Scientist: Our target is an AprI/Inh family metalloprotease inhibitor from the Pseudomonas chlororaphis group: MTPHTLSCKTATWLLATLTIFYGALTMASSLRLADPSELVGHWQLQQAADPANGCTLDLLQNAALGDGAECLSKWIGEAAVGWFPEPDGIAITGREGSKVIFFSRQKDGLYEARLKSDGLIVLQRAAN

The starting binder is a nanobody: QVQLVESGGGLVQAGGSLRLSCAASGATIDDFLMTWFRQAPGKEREFVAAVLWNGISITYLPSVKGRFTISRDNAKNTVYLQMSSLKPEDTAVYYCGGIDFSRVTPGGLATYWGQGTQVTVSS

Folding the sequences together gives this model.
């Protein structure tokens, strides 16, 4: 952690973020953080630019990705191995736990993300 | 029974503009990802643009970004492609596509295509 990236921007950001955090705290009463058990299961991945060639993606109870991890890894250009819920979204993690892509919730069971190419991908809960 | 019907194609000089429309019937597009594809003679069908049901989440083919604008009006059950700064290489049959995210089956998502509208850009 370098002090010039954190101290300069975080100090100004902390004063602004205290104001924003206080305002976000009042708005946070409406934020959604999904329980992991609501997200575990089978999902469908689609690219908007290639809708015929989608994949399934399995979100496993142990926070690992199952089937479809390799497909997603190919699309994002780096390893996708795990997941966890975040407010209004699902984070996908790489081999060392860093977030590699974030799926933003659009409605229950329906999420979107952007590839570095600006390509749009959709993650949708699969039929039971 | 779902039908997508394109209109607004035609002949236009390079640098000109056209607005394509795609009217849907037989279903509302509220839960559809709406797309435009194009196919030039002797080439494979090429993705042009897509817009999610929220009307905001949009992606474009890089060669048309900044020149083309996709939009949708769910109340009119219609999607549009505004094309400007047209080039001869934009000459193609343009197809409207819809992917129905309300019906997920083991065989995948239902996908519908229009019959296409010809766009010809002359030098």

How does it sit?

Colleague: Every structure here, and every gain, loss or tie, is computed rather than measured. Numbering runs sequentially along each chain.

The nanobody lies across the target's strands and adjoining loops. Its CDR2 hydrogen-bonds to target Gln106, Glu112, Arg114 and Asp118, while CDR3 rests against target Gln46, Leu110, Val122 and Gln124. Framework residues Phe37 and Phe47 cover the target loop bearing Ala48, Ala49 and Pro51. Binder Asp31 and Lys65 form salt bridges with target Lys107 and Asp118, respectively.

Scientist: Which binds more strongly, the starting design or a mutant with p.Leu52Tyr, p.Thr59Ile and p.Phe101Val?

Colleague: The starting design is predicted to, and the mutant has no reliable pose. In CDR2, Leu52 only grazes the target, but Thr59 hydrogen-bonds to the backbone of target Asp118. In CDR3, Phe101 covers target Leu110 and Val122. Losing the hydroxyl, shrinking that cover or crowding position 52 could each contribute.

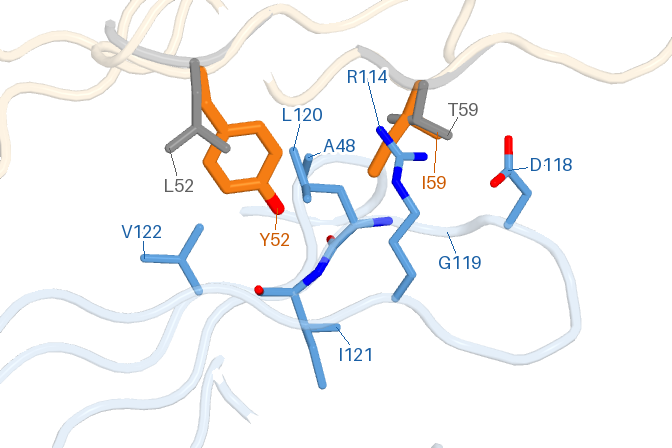
Edits p.Leu52Tyr and p.Thr59Ile are laid onto the earlier pose near target Asp118, Leu120 and Val122, with old side chains gray, new ones orange and target residues blue. Each close-up shows one of several predicted models, with close polar atoms joined by dashes; the discussion ignores those that don't recur across predictions.

Scientist: Does p.Trp53His in CDR2 compromise recognition of the target?

Colleague: No, predicted recognition improves, making this the current lead. Tryptophan rests on target Leu110, whereas the smaller histidine only brushes Leu110 and Gln106. Meanwhile, binder Leu52 settles against target Gln106, so removing bulk may let the loop fit better.

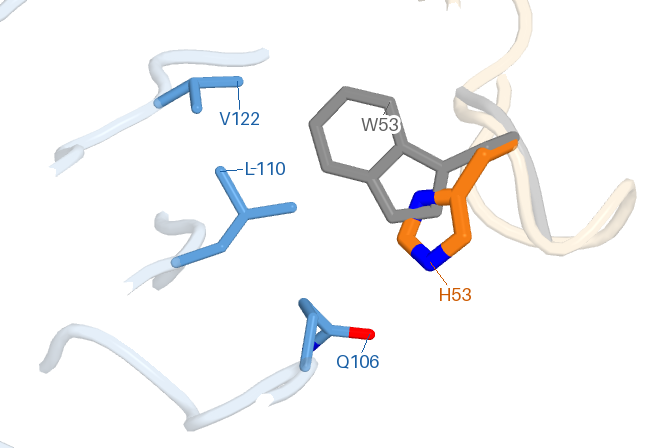
Edit p.Trp53His is shown with target Gln106, Leu110 and Val122.

Scientist: Is p.Leu52Gly neutral as far as binding goes?

Colleague: No, it is predicted to be highly detrimental. Leucine lies against target Gln106 and Glu112, and with glycine the binder cannot be placed confidently. Removing the side chain probably sacrifices that packing and loosens CDR2.

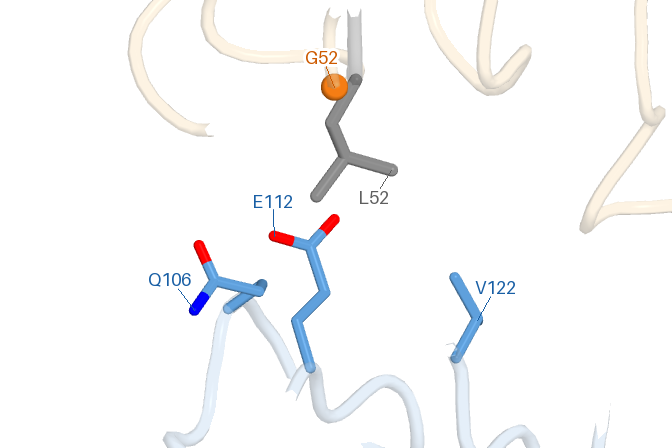
Edit p.Leu52Gly is shown with target Gln106, Glu112 and Val122.

Scientist: If p.Thr59Pro and p.Phe101Tyr were the only differences from the current lead, would binding stay the same?

Colleague: No, it is expected to fall sharply, and no dependable pose emerges. Proline lacks the hydrogen-bond donors threonine can offer target Asp118 and may distort the binder's backbone. Tyrosine adds a hydroxyl to a ring that meets nonpolar target Leu110 and Val122. Either edit could be responsible.

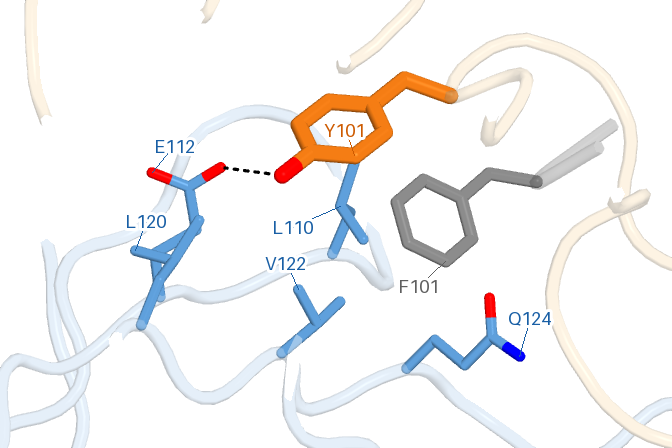
Edit p.Phe101Tyr is shown with target Leu110, Val122 and Gln124.

Scientist: Do p.Asn54Thr and p.Ser57Lys together improve binding, or are they a liability?

Colleague: They are a large predicted liability. In CDR2, Asn54 hydrogen-bonds to target Gln106, and Ser57 to target Glu112. The mutant's pose is uncertain, but threonine may not reach its partner. Lysine could complement Glu112 in charge, yet may be too long or be repelled by target Arg114.

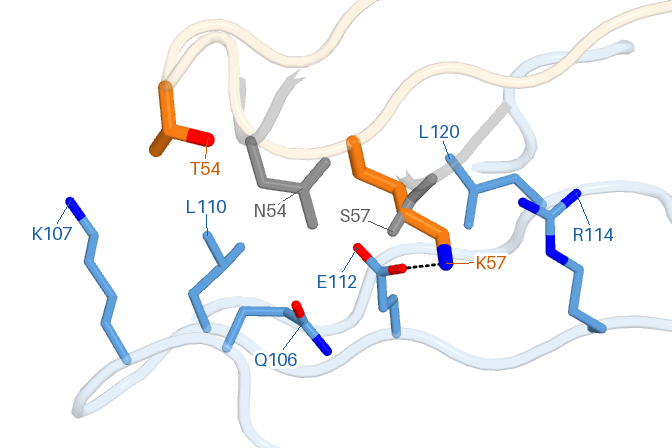
Edits p.Asn54Thr and p.Ser57Lys are shown with target Gln106, Glu112 and Arg114.

Scientist: Rank p.Phe101Leu with p.Leu109Gln, both in CDR3, against the current lead.

Colleague: The mutant is predicted to bind far more strongly and becomes the current lead. Leu101 gives up target Val122 but still meets Leu110 and Gln124, keeping the backbone hydrogen bond to the latter. Gln109 lies against target Gln46, as leucine does, and binder Val104 gains contact with target Gln44. A smaller residue at 101 may seat the loop better, and glutamine may suit its polar surroundings, but neither edit can be credited alone.

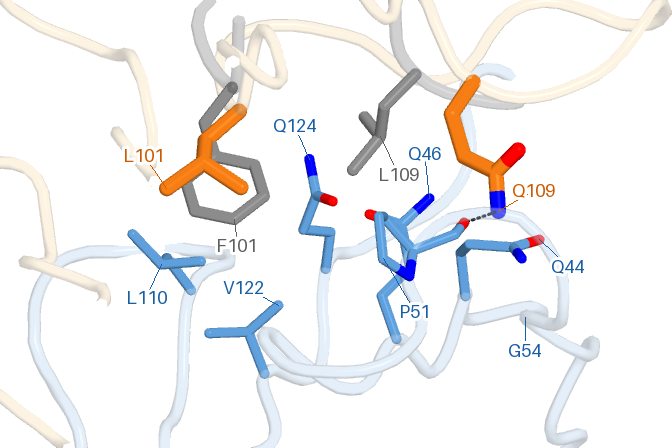
Edits p.Phe101Leu and p.Leu109Gln are shown with target Gln44, Gln46, Leu110 and Gln124.

Scientist: Do p.Leu52Tyr and p.His53Glu compromise recognition?

Colleague: Yes, predicted recognition suffers badly, with no trustworthy pose. Tyrosine may be too bulky where Leu52 meets target Gln106 and Glu112. Glutamate replaces a lightly touching histidine with a negative charge that Glu112 might repel. Both mutants containing Tyr52 lose ground, though neither isolates it.

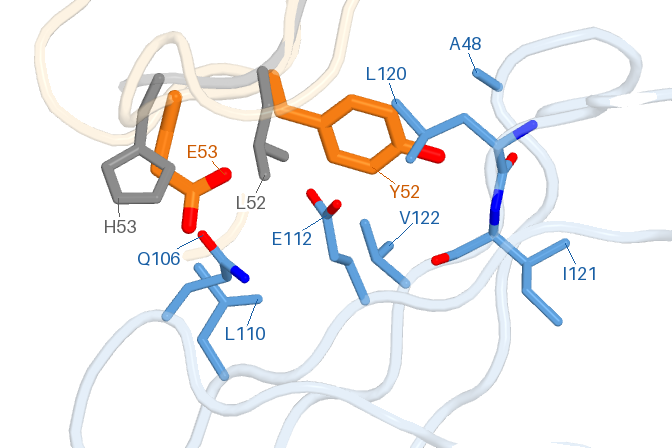
Edits p.Leu52Tyr and p.His53Glu are laid onto the earlier pose near target Gln106, Leu110 and Glu112.

Scientist: Is p.Arg103Val in CDR3 a neutral change?

Colleague: Yes, it is neutral in the prediction, so the current lead stays. Both residues merely skim target Gln124, which suggests that arginine's charge contributes little here.

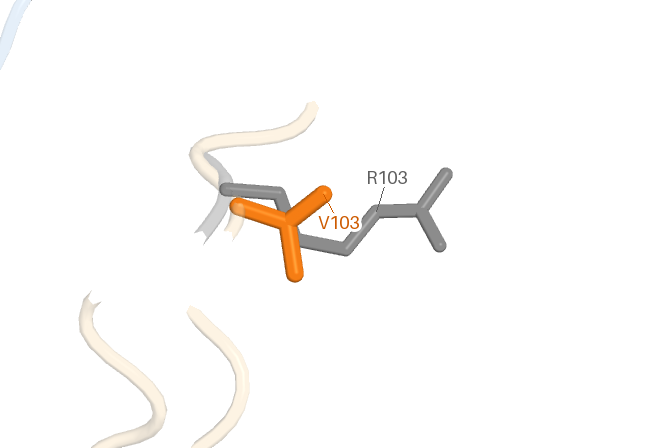
Edit p.Arg103Val is shown with no target residue close enough to draw.

Scientist: With p.Asp30Ser as the only difference, would binding remain the same?

Colleague: Yes, computed binding is about the same, and the edit is not kept. Neither residue at this CDR1 position touches the target consistently. Binder Gln109 loses its packing against target Gln46, at no apparent cost.

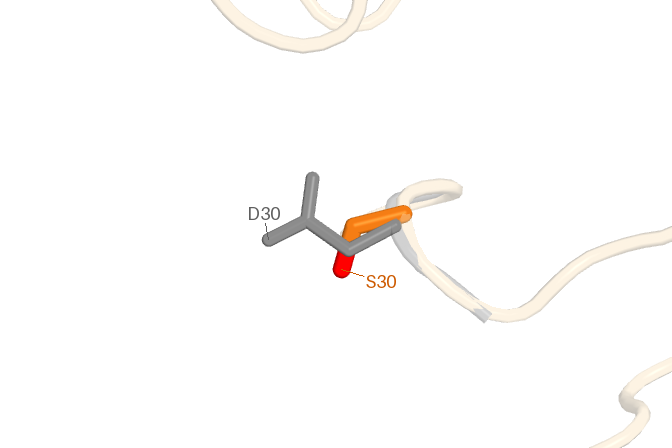
Edit p.Asp30Ser is shown with no target residue in drawing range.

Scientist: Does p.Ile56Val improve binding, or is it a liability?

Colleague: Neither, as modelled, so isoleucine stays. Although this position is in CDR2, neither side chain makes lasting contact with the target, so trimming a carbon plausibly matters little.

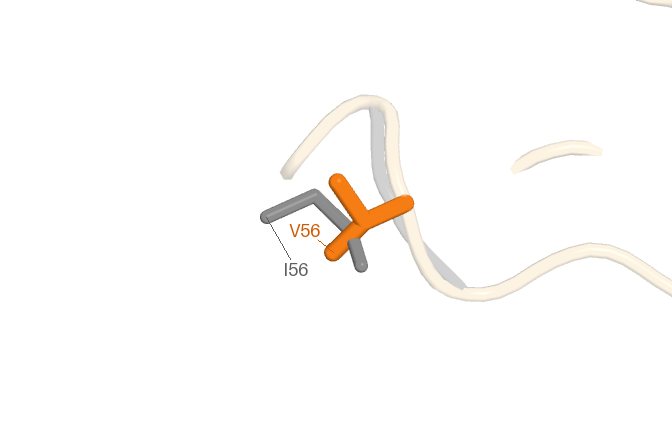
Edit p.Ile56Val is shown without any nearby target residue.

Scientist: Which binds more strongly, the current lead or p.Ile56Val combined with p.Ala110Glu?

Colleague: They look equivalent in the prediction, and the current lead stands. Binder positions 56 and 110, the latter in CDR3, have no steady partner before or after, which may explain why the added charge is tolerated. Binder Gln109 again slips off target Gln46.

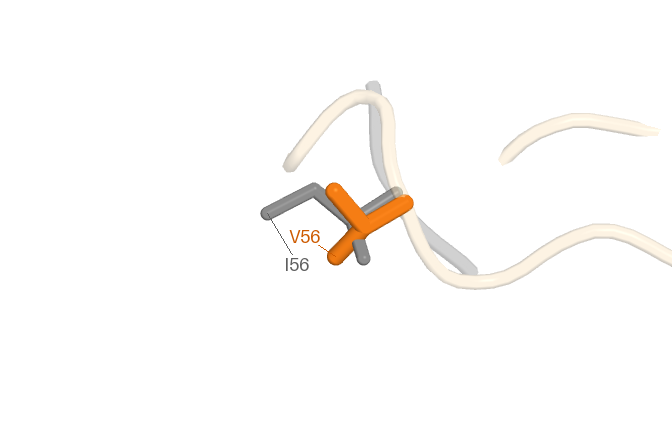
Edit p.Ile56Val is shown in this mutant, with no target residue near enough to draw.

Scientist: Do p.Ser57Arg, p.Ile58Gly and p.Val104Pro compromise recognition?

Colleague: Yes, severely, according to the prediction. Arg57 loses serine's hydrogen bond to target Glu112. It gains a backbone hydrogen bond with target Arg114, but also brings the two positive charges close. Gly58 keeps its backbone bond to Arg114, though it may loosen the chain. Pro104 trades target Gln44 for Arg125 and Ala127. Repulsion is a plausible cause that also fits the Lys57 mutant, but both mutants carry other edits.

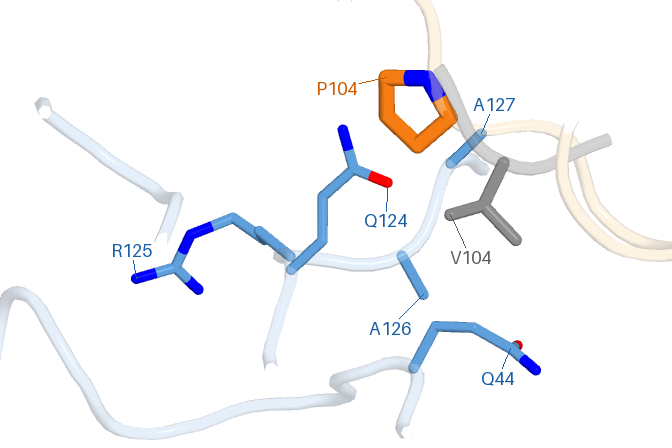
Edit p.Val104Pro is shown with target Gln44 and Gln124 through Ala127.

Scientist: Is the CDR3 combination of p.Leu101Tyr, p.Ser102Val and p.Arg103His neutral?

Colleague: No, it is predicted to be detrimental. Tyr101 regains target Val122, and both it and binder Gln109 hydrogen-bond to target Gln46. However, binder positions 102 and 103 lose their light touch on target Gln124, and Val104 exchanges target Gln44 for Ala127. An aromatic ring at 101 may seat the loop less well despite the new bonds.

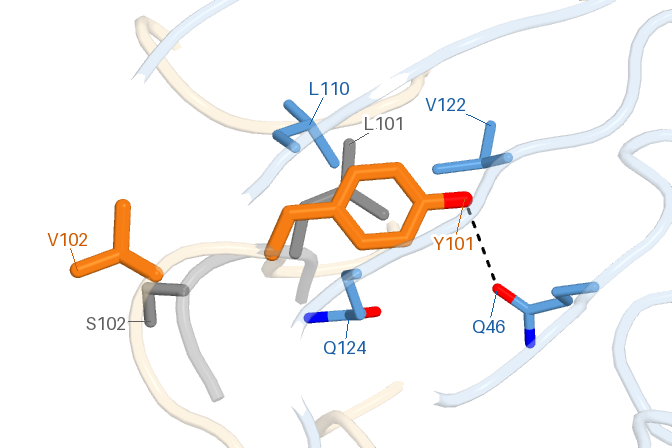
Edits p.Leu101Tyr and p.Ser102Val are shown with target Gln46, Leu110, Val122 and Gln124.

Scientist: If p.Arg103Val, p.Thr105Pro and p.Ala110Glu were the only differences, would binding stay the same?

Colleague: No, it is expected to increase, and this mutant becomes the current lead. Val103 now makes a backbone hydrogen bond to target Gln124, while binder Ile99 eases away from target Pro51. Binder positions 105 and 110 still lack steady contacts. Since Val103 and Glu110 each appear in neutral mutants, proline may help by stiffening CDR3, but it is never tried alone and the edits may cooperate.

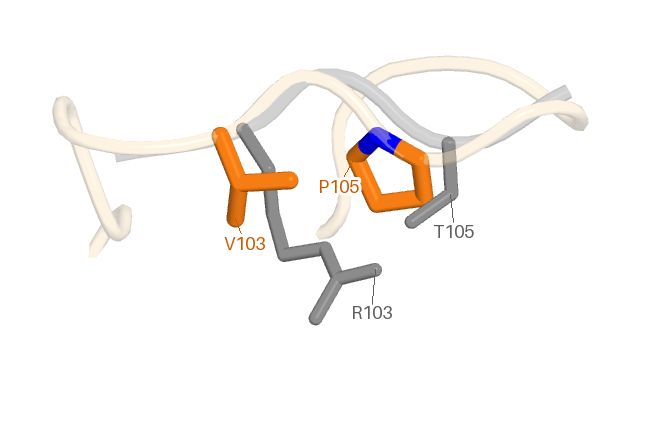
Edits p.Arg103Val and p.Thr105Pro are shown with no target residue close enough to draw.

Scientist: Do p.Ile99Tyr, p.Asp100Ala and p.Ser102Phe improve binding, or are they a liability?

Colleague: They are a predicted liability. Tyr99 presses on target Gln46 and Pro51, which isoleucine only grazes, and hydrogen-bonds to Gln46. Ala100 retains a backbone bond to target Gln124, Phe102 gains one, and Val104 pairs with the backbone of target Arg125 and Ala127. Yet binder Phe37 loses target Ala49 and Pro51, and Leu101 loses its packing against Gln124. The new CDR3 bonds may come at the expense of more useful packing.

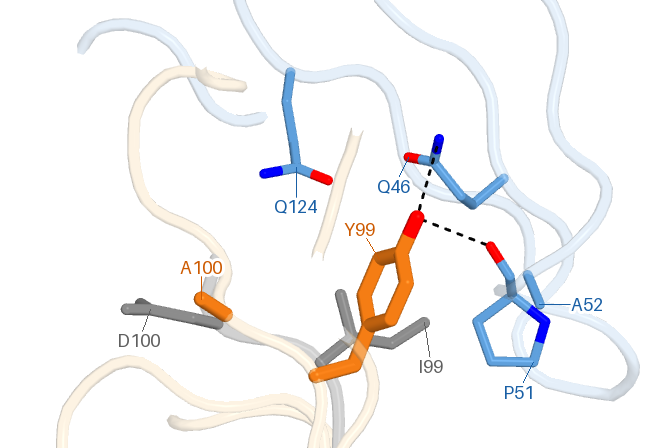
Edits p.Ile99Tyr and p.Asp100Ala are shown with target Gln46, Pro51 and Gln124.

Scientist: Which design comes out best overall?

Colleague: The one carrying p.Trp53His, p.Phe101Leu, p.Arg103Val, p.Thr105Pro, p.Leu109Gln and p.Ala110Glu. It has a confidently modelled interface and is predicted to bind far better than the start: QVQLVESGGGLVQAGGSLRLSCAASGATIDDFLMTWFRQAPGKEREFVAAVLHNGISITYLPSVKGRFTISRDNAKNTVYLQMSSLKPEDTAVYYCGGIDLSVVPPGGQETYWGQGTQVTVSS

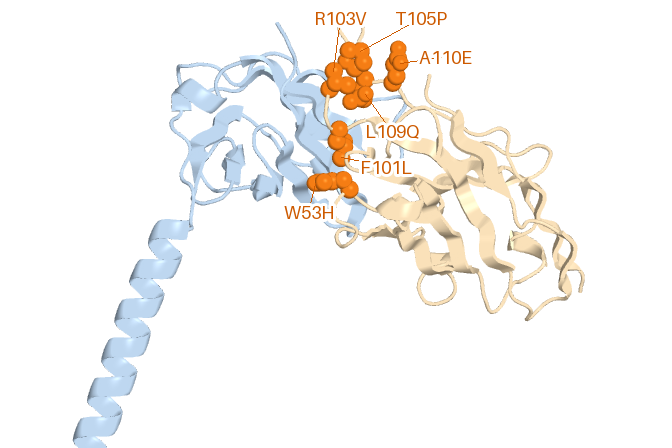
The final complex shows the target in pale blue and the binder in pale orange, with side chains that differ from the start as orange spheres.

Scientist: So what does this target want from a binder?

Colleague: In CDR2, the predictions favor leucine at 52 against target Gln106 and Glu112, and histidine over tryptophan at 53. Small polar Asn54, Ser57 and Thr59 supply hydrogen bonds to target Gln106, Glu112 and Asp118.

In CDR3, they favor Leu101 on target Leu110 together with polar Gln109 by target Gln46, and the combination of Val103, Pro105 and Glu110. That loop makes backbone hydrogen bonds with target Gln124 and sets Val104 against target Gln44. Binder Asp31 keeps its salt bridge, and aromatic Phe37 and Phe47 cover the target loop from Ala48 to Pro51, though no edit tests these directly.

The predictions argue against glycine at binder position 52. With less certainty, because the edits come in groups, they also disfavor tyrosine at 52 or 101, positive charge at 57, replacing Thr59, and gaining hydrogen bonds at the cost of framework packing.